# Reviewing a minibinder against a Leucobacter YbaB/EbfC protein

One arginine stood out on the target, a YbaB/EbfC DNA-binding family protein from Leucobacter, because two helices of the 73-residue starting minibinder converged on it. All structures and binding outcomes here were computational estimates, and none was measured.

Target sequence: MDLKFSFGGASPDHGHEARGRGDAPSGIPLPFSTVPPRSTSGVLEVRVRRSADGVTASAVTGDGVVYCDAEAPVRGEGSAALARAVRSAASRAVAALEGPLADSVTGLVLGLDGEESAVLDEFGIVADADAEQAAAVDEGLQRRIGVAAGTPIRFER

Starting binder: GGVLVFPTKDEQRKGIVALDILENVIEENGRLTYETFASLLENDPTMAVLRPFSFEEVLAAARRRLEEFRRAN

Predicted starting complex, target first:
Amino acid sequence: MDLKFSFGGASPDHGHEARGRGDAPSGIPLPFSTVPPRSTSGVLEVRVRRSADGVTASAVTGDGVVYCDAEAPVRGEGSAALARAVRSAASRAVAALEGPLADSVTGLVLGLDGEESAVLDEFGIVADADAEQAAAVDEGLQRRIGVAAGTPIRFER
Amino acid sequence: GGVLVFPTKDEQRKGIVALDILENVIEENGRLTYETFASLLENDPTMAVLRPFSFEEVLAAARRRLEEFRRAN
């Protein structure tokens, strides 16, 4: 059912609307209980990016829904300090997912301003920065961040 | 020695975060003392997942994880 008009200037896609069909409906209310989000592409990625003072990690669907995010500071200089921050932020983002969603992560995306290969090297992972899939999560990285071994790693361009 | 067993995958993922905190303490201070561990358990809800384990078990797990991280380097 579509929303035919704006309701009080509020976003019509906010949830928890009653199923009222009263005198002056603003539109058809969405039910409180929602069908769990279904990505038509089946994509759920953990995206790790540099921030001003650290690293952020976000669990994001292919259509842009953010389920959670986390931050970790970079303490010190160099790829080892950055790798520790990546480890900390990514593990927190993954741990914040509900169990079934955490099992459904389809990719790890690194956007570290050109430091991606150096960070993966700190994890013992050799990357091909020119490939669409630069690397894959191995068992060691799985134990550190909770993303399944074999999960593709790509670099954000 | 060095491997903690969690009842669910969700608890295991929370355990990864808790162990990461302890690894950072070891990397920054050179050691993890019982007093620091006990203080974190008391004061940081993130650490609650480690409460069923002894300090010796947790320290061994954190040290094993640090060794695995350095193995590739």

That residue was the target's Arg144, in a site it shared with Arg84, Arg87, Arg92 and Arg143. Binder helix 1 ran across these arginines toward the target's Asp103, while helix 4 lay by the target's Arg144 and Phe123. Each step introduced mutations into the reference, the best binder so far, and was compared with it.

## Step 1: positions 16, 23 and 72

Ile16Tyr, Glu23Gln and Ala72Gly together ranked far lower than the reference, and the binder could not be placed reliably. Ile16 had nestled against the target's Arg143, Arg144 and Ile145, while Glu23 had formed salt bridges with target Arg87 and Arg144. A bulky ring, a lost charge or a helix-loosening glycine could each have been responsible.

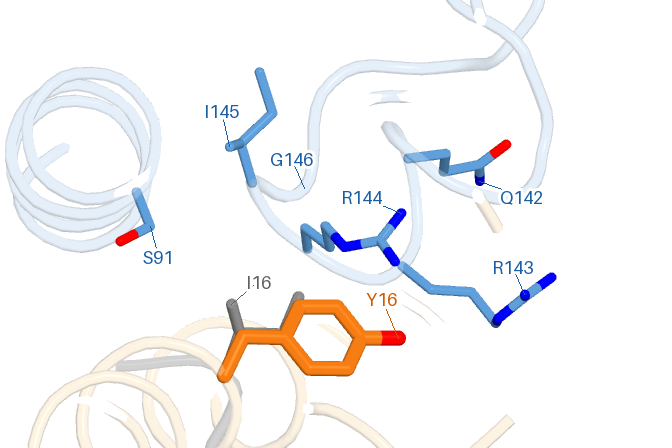
Ile16Tyr near target Arg143, Arg144 and Ile145, with the old side chain gray, the new one orange and target residues blue. Each close-up shows one of several predicted models, with close polar atoms joined by dashes; some don't hold up in repeat predictions, and the text doesn't count them.

## Step 2: positions 27, 65 and 66

Glu27Ala, Arg65Lys and Leu66Val left the ranking about level and were not kept. Ala27 only brushed the target's Arg84, and Val66 lost leucine's faint contact. Lys65 retained a backbone hydrogen bond to target Arg144 but dropped the bond to target Arg143. It also no longer crowded Arg144 with positive charge, so losses and relief may have balanced.

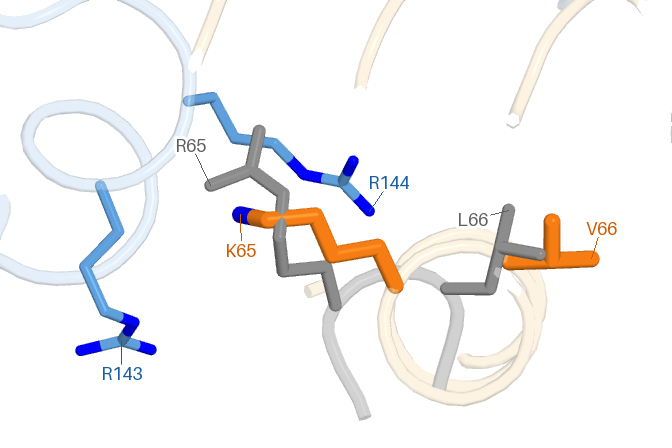
Arg65Lys and Leu66Val beside target Arg143 and Arg144.

## Step 3: positions 13, 20 and 69

With Arg13Val, Asp20Glu and Phe69Ile, the design was far inferior by the score and had no dependable binding position. Arg13 had paired with the target's Asp103, Asp20 had bridged target Arg87 and Arg92, and Phe69 had rested on target Phe123 and Arg144. Both ends and the middle of the interface changed at once, leaving the cause unresolved.

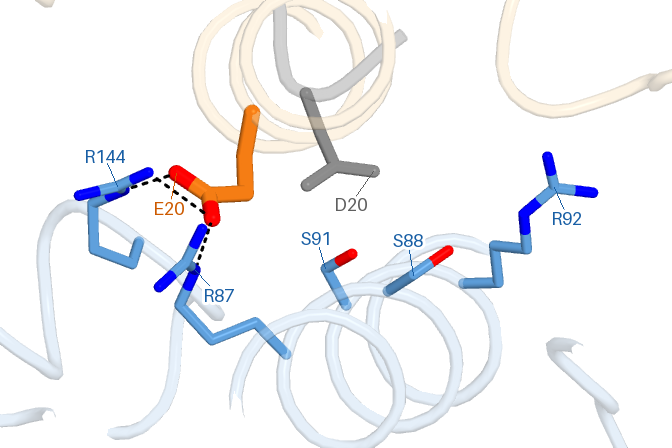
Asp20Glu among target Arg87, Ser88 and Arg92.

## Step 4: positions 23 and 27

The pair Glu23Gln and Glu27Tyr ranked lower. Tyr27 added a hydrogen bond to the target's Arg84, but neutral Gln23 gave up the salt bridges to target Arg87 and Arg144, and binder Asp20 lost target Arg92. Removing acids from such a basic surface probably cost more than the tyrosine returned.

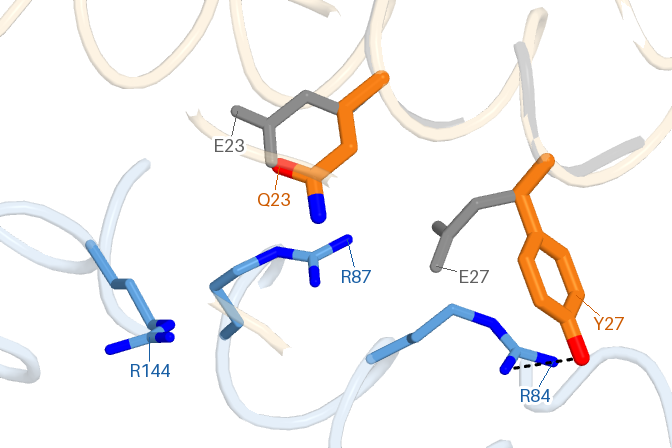
Glu27Tyr and Glu23Gln facing target Arg84, Arg87 and Arg144.

## Step 5: positions 21, 71 and 73

Ile21Leu, Arg71Thr and Asn73Leu proved inferior by the score. Position 21 lost a glancing contact with the target's Arg92, and position 71 had no lasting contact in either form. The clearest loss was at the binder's tail, where Asn73 had hydrogen-bonded to target Glu122. Leucine's side chain offered that acid no donor and merely grazed it.

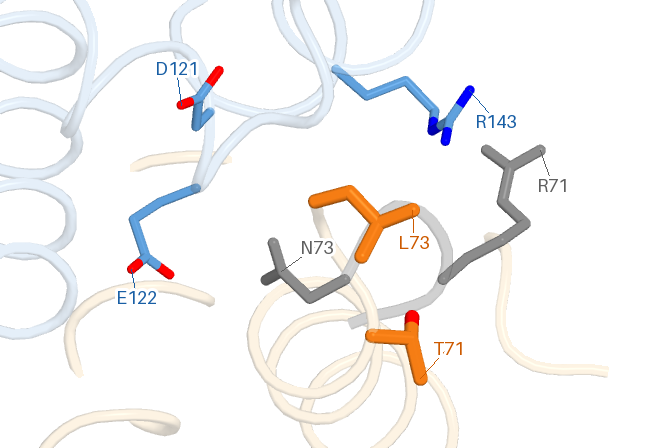
Asn73Leu and Arg71Thr near target Asp121, Glu122 and Arg143.

## Step 6: positions 16 and 23

Ile16Trp with Glu23Met ranked far lower, leaving the binder's placement uncertain. As in step 1, a large ring replaced the isoleucine beside the target's Ile145 while position 23 lost its charge. Since step 4 had neutralized position 23 without losing the pose, crowding at position 16 was a plausible contributor.

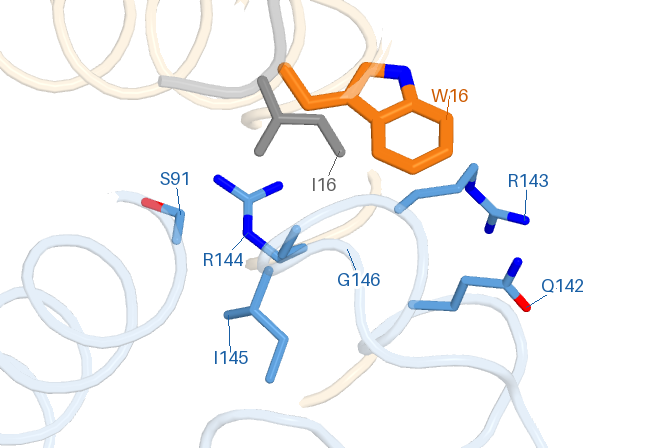
Ile16Trp near target Arg143, Arg144 and Ile145, with the variant laid onto the earlier design's pose.

## Step 7: positions 9 and 73

Combining Lys9Tyr with Asn73Asp gave a design far inferior by the score. Tyr9 lost lysine's light contact with the target's Asp103. Asp73 brought a negative charge to an acidic edge and lost the hydrogen bond to target Glu122, while binder Asn24 let go of target Arg87. Both mutations made the charge match less favorable in principle.

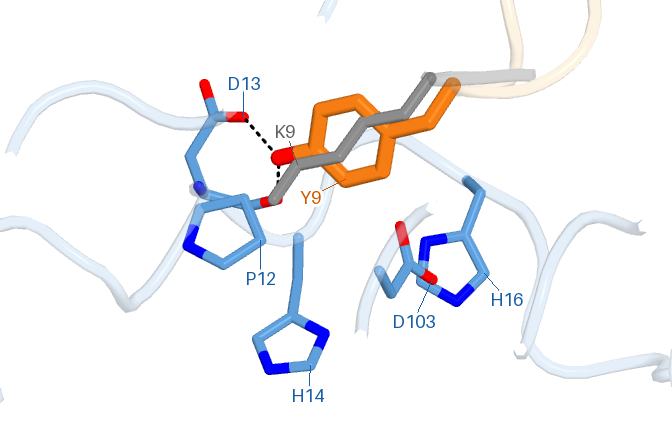
Lys9Tyr with target His14, His16 and Asp103, the old binder laid onto the new pose.

## Step 8: positions 9 and 73

Lys9Arg with Asn73Asp ranked about even, so the reference stayed. Arg9 formed a salt bridge with the target's Asp103, perhaps offsetting the lost tail contact and binder Glu68's lost pairing with target Arg143. Only position 9 distinguished this design from step 7, so arginine clearly outranked tyrosine there, probably because it complemented the acid.

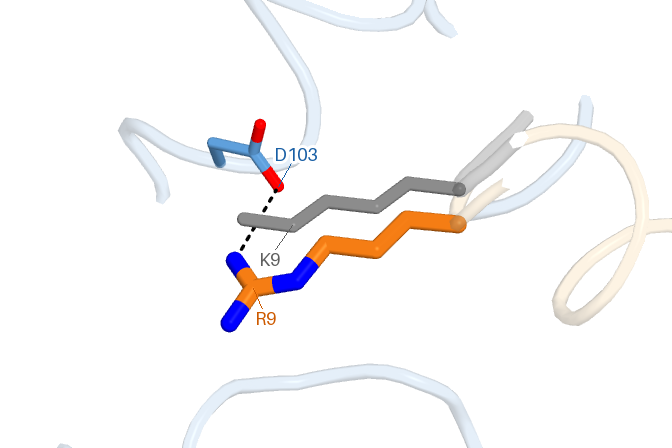
Lys9Arg beside target Asp103.

## Step 9: positions 17 and 68

Val17Thr and Glu68Gln sent the design far lower in the ranking, with no trustworthy pose. Val17 had packed against the target's Ser91 and Arg92, and threonine put a polar hydroxyl into that contact. Gln68 lacked the charge that had paired with target Arg143. Both mutations nearly preserved shape, suggesting that polarity or charge mattered.

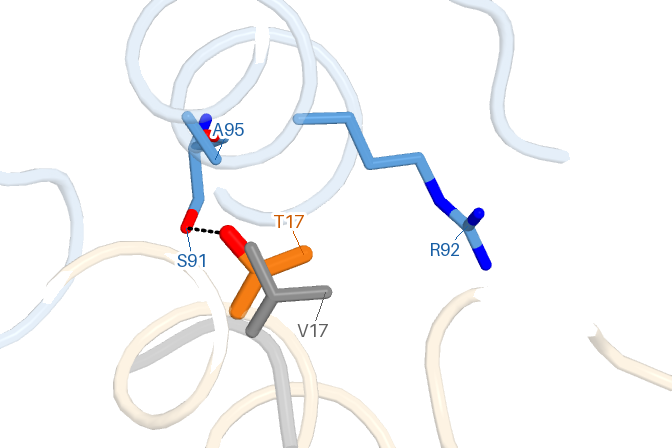
Val17Thr against target Ser91, Arg92 and Ala95.

## Step 10: positions 12, 24 and 28

The score scarcely distinguished Gln12Glu, Asn24Gln and Glu28Arg from the reference, which was retained. The longer Gln24 hydrogen-bonded to the target's Ser88 instead of Arg87, and binder Asp20 lost its salt bridge to target Arg92. Neither Glu12 nor Arg28 held onto the target, consistent with a reshuffling that brought no net gain.

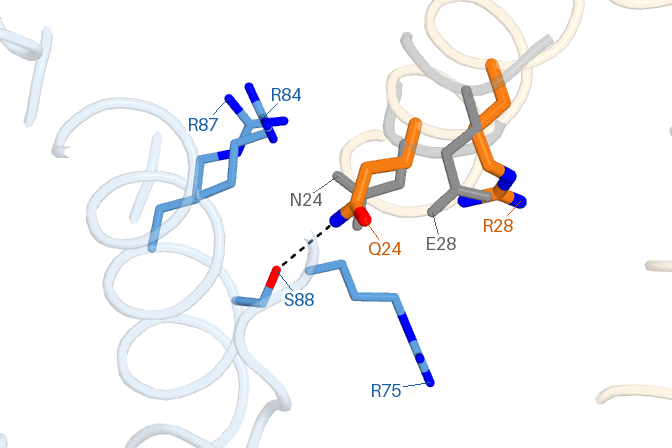
Asn24Gln and Glu28Arg near target Arg75, Arg87 and Ser88.

## Step 11: positions 20 and 66

Asp20Glu plus Leu66Met ranked far lower. Glu20 kept the salt bridge to the target's Arg87 but lost the one to Arg92 and the hydrogen bond to Ser88. Position 66 had hardly touched the target and had accepted valine in step 2. Suspicion therefore fell on position 20, where an extra methylene seemed to misplace the carboxylate.

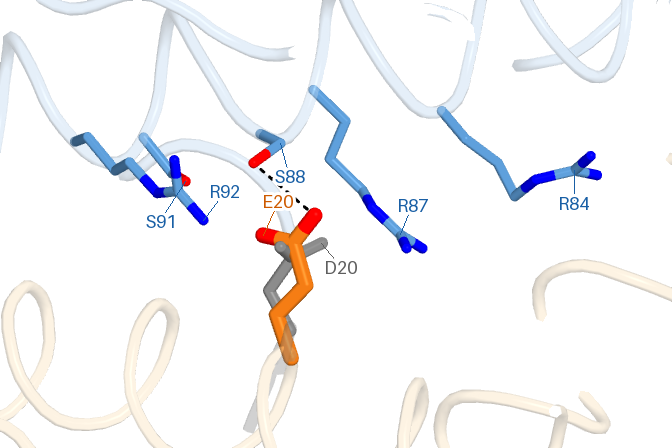
Asp20Glu among target Arg87, Ser88 and Arg92.

## Step 12: positions 3 and 65

Val3Leu and Arg65Asp were superior by the score, and this design became the reference. Arg65 had held a positive charge close to the target's Arg144. Asp65 replaced that repulsion with salt bridges to target Arg87 and Arg144 and preserved the backbone hydrogen bond to Arg144. Position 3 made no steady contact, so the charge reversal was the likelier cause.

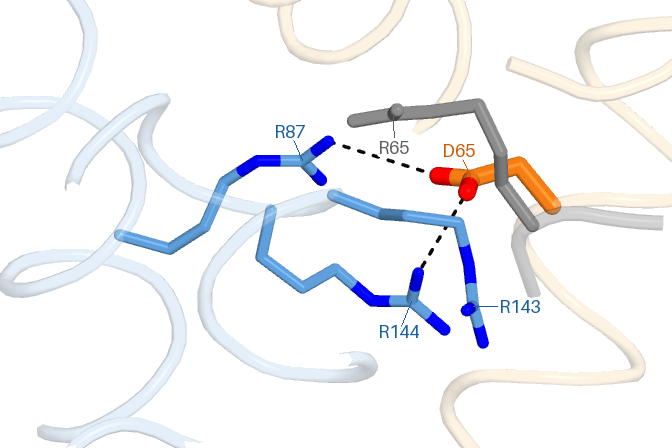
Arg65Asp beside target Arg87, Arg143 and Arg144.

## Step 13: positions 13 and 69

Arg13Glu with Phe69Tyr was far inferior by the score, and no convincing placement emerged. Arg13 had lain across the target's Ala95 and Ala102 and paired with its Asp103, which a glutamate would be expected to repel. Tyr69 added only a hydroxyl to the ring that had met target Phe123, making position 13 the stronger suspect.

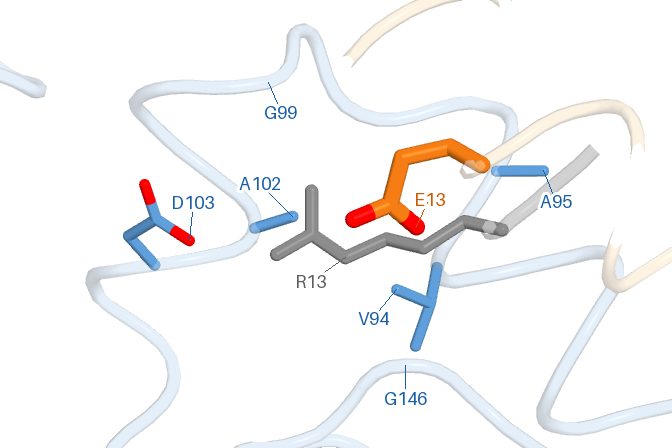
Arg13Glu near target Ala95, Ala102 and Asp103.

## Step 14: positions 46 and 69

Thr46Tyr with Phe69Tyr ranked higher, and both were carried forward. Tyr46 reached from helix 3 to the target's Arg92, where threonine had made no stable contact. Tyr69 kept target Phe123 and Arg144 and added Arg84. Aromatic rings pack well against arginine, so either may have helped. The result also pointed to Arg13Glu as the problem in step 13.

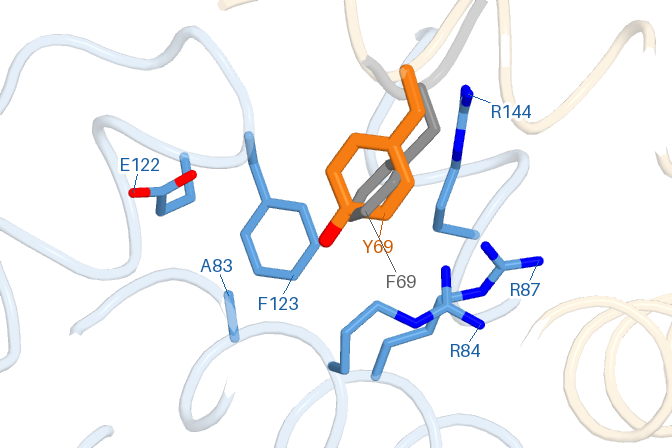
Phe69Tyr among target Arg84, Phe123 and Arg144.

## Step 15: positions 13 and 68

The design carrying Arg13Lys and Glu68Ala ranked far lower. Lys13 turned toward the target's Val94 and the backbone of its Leu97, abandoning target Ala102 and Asp103. Other helix 1 contacts rearranged, with both gains and losses. Glu68 had only skimmed the target in this reference, so the result suggested that position 13 needed arginine's reach and broad guanidinium as well as its charge.

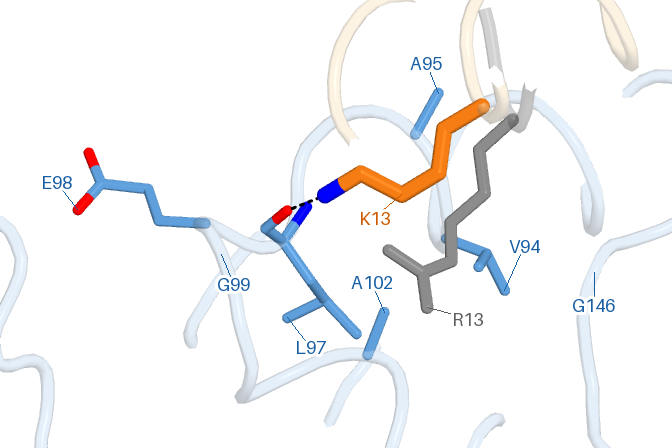
Arg13Lys near target Val94, Ala95, Leu97 and Ala102.

## Step 16: positions 24, 28 and 41

Asn24Gln, Glu28Arg and Leu41Val were superior by the score and formed the new reference. Gln24 kept a hydrogen bond to the target's Ser88 and packed against target Arg84 instead of hydrogen-bonding to it. Arg28 traded a salt bridge with target Arg75 for like-charge proximity, and Val41 lay off the interface. These contacts did not explain the gain. The mutations at 24 and 28 had been part of a neutral result in step 10, with a different partner and reference.

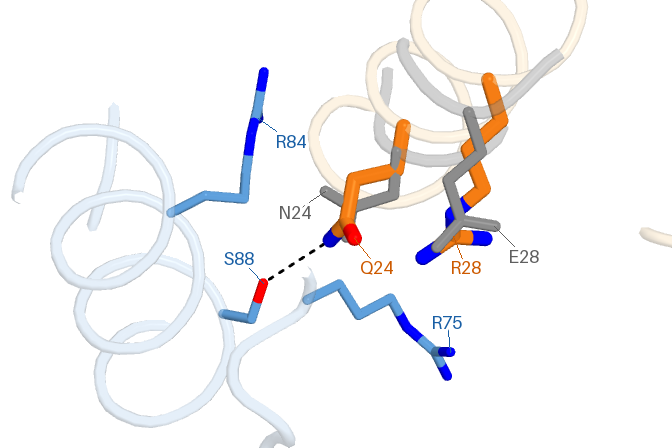
Asn24Gln and Glu28Arg near target Arg75, Arg84 and Ser88.

## Step 17: positions 28 and 69

Two reversions, Arg28Glu and Tyr69Phe, ranked lower. Glu28 restored the salt bridge to the target's Arg75, but Phe69 no longer reached target Arg84. Binder Glu23 also lost Arg84, and binder Lys9 lost target Asp103. A pairing with a peripheral loop apparently could not make up for these losses.

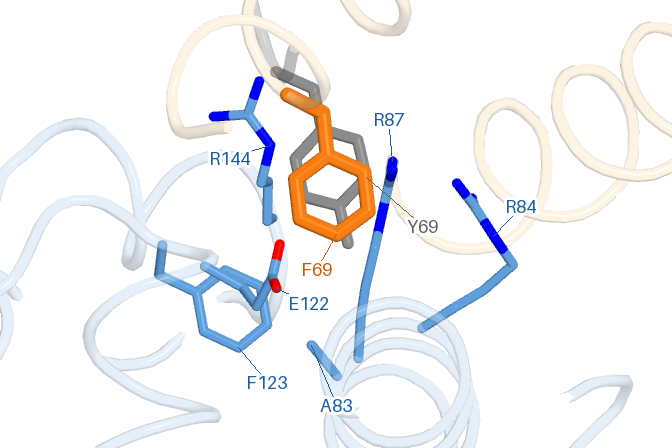
Tyr69Phe among target Arg84, Phe123 and Arg144.

## Step 18: positions 28, 65 and 69

Arg28Gln, Asp65Tyr and Tyr69Phe together were far inferior by the score. Tyr65 leaned on the target's Arg144 but could not replace aspartate's salt bridges, and Gln28 hardly met target Arg75. Phe69 again lost target Arg84, as did binder Asp20, Glu23 and Gln24. The steeper fall than in step 17 was consistent with position 65 favoring an acid.

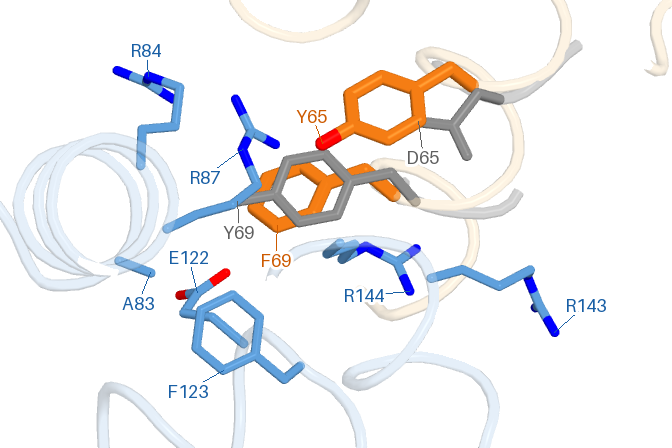
Tyr69Phe and Asp65Tyr near target Arg84, Arg87, Phe123 and Arg144.

## Step 19: positions 16 and 23

Ile16Met and Glu23Ala ranked far lower, and the binder shifted on the target. Met16 kept the target's Arg144 but lost Arg143 and Ile145, while Ala23 gave up the salt bridges to target Arg84 and Arg87. Binder Lys9, Asp10 and Asp20 also lost contacts. Branched packing and charge pairing had probably held helix 1 in register, though their shares could not be separated.

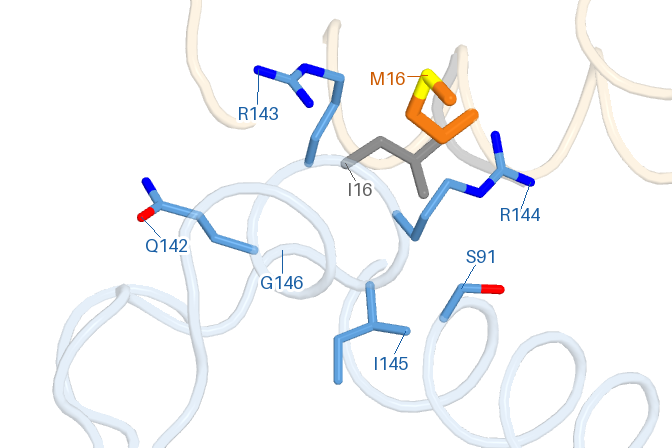
Ile16Met near target Arg143, Arg144 and Ile145.

## The best design and what the target favored

The step 16 design was the best overall, ranking far higher than the start with a confidently predicted interface. It carried Val3Leu, Asn24Gln, Glu28Arg, Leu41Val, Thr46Tyr, Arg65Asp and Phe69Tyr.

Final binder: GGLLVFPTKDEQRKGIVALDILEQVIERNGRLTYETFASLVENDPYMAVLRPFSFEEVLAAARRDLEEYRRAN

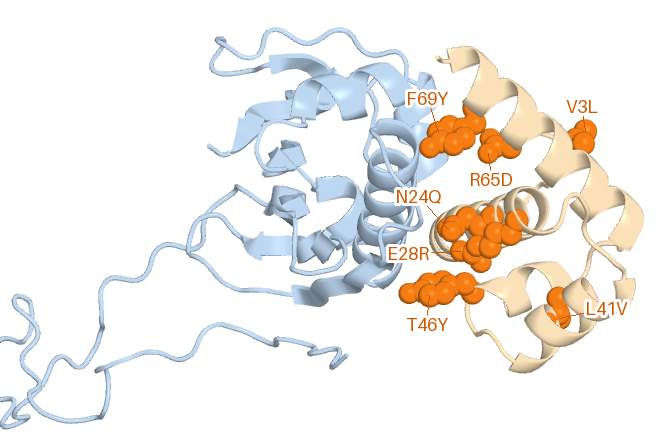
The whole final complex, with the target pale blue, the binder pale orange and side chains that differ from the start as orange spheres.

The predictions favored acids facing the target's arginine cluster: a short aspartate at binder position 20, glutamate at 23 and aspartate at 65. Binder Glu27 also paired with target Arg84, though it seemed more dispensable. Toward the target's Asp103, the preference reversed, calling for arginine at binder position 13 and lysine or arginine at 9.

Packing was best served by the binder's branched Ile16 and Val17, with tyrosines at 46 and 69 against target Arg92 and Arg84 respectively. Neutral amides at binder positions 24 and 73 supplied hydrogen bonds to target Ser88 and Glu122.

Because mutations always came in groups, most single-residue preferences remained inferences. With that limit, the predictions argued against large rings or methionine at binder position 16, a longer acid at 20, neutral residues at 23 or 65, tyrosine at 9 and replacing Arg13, even with lysine.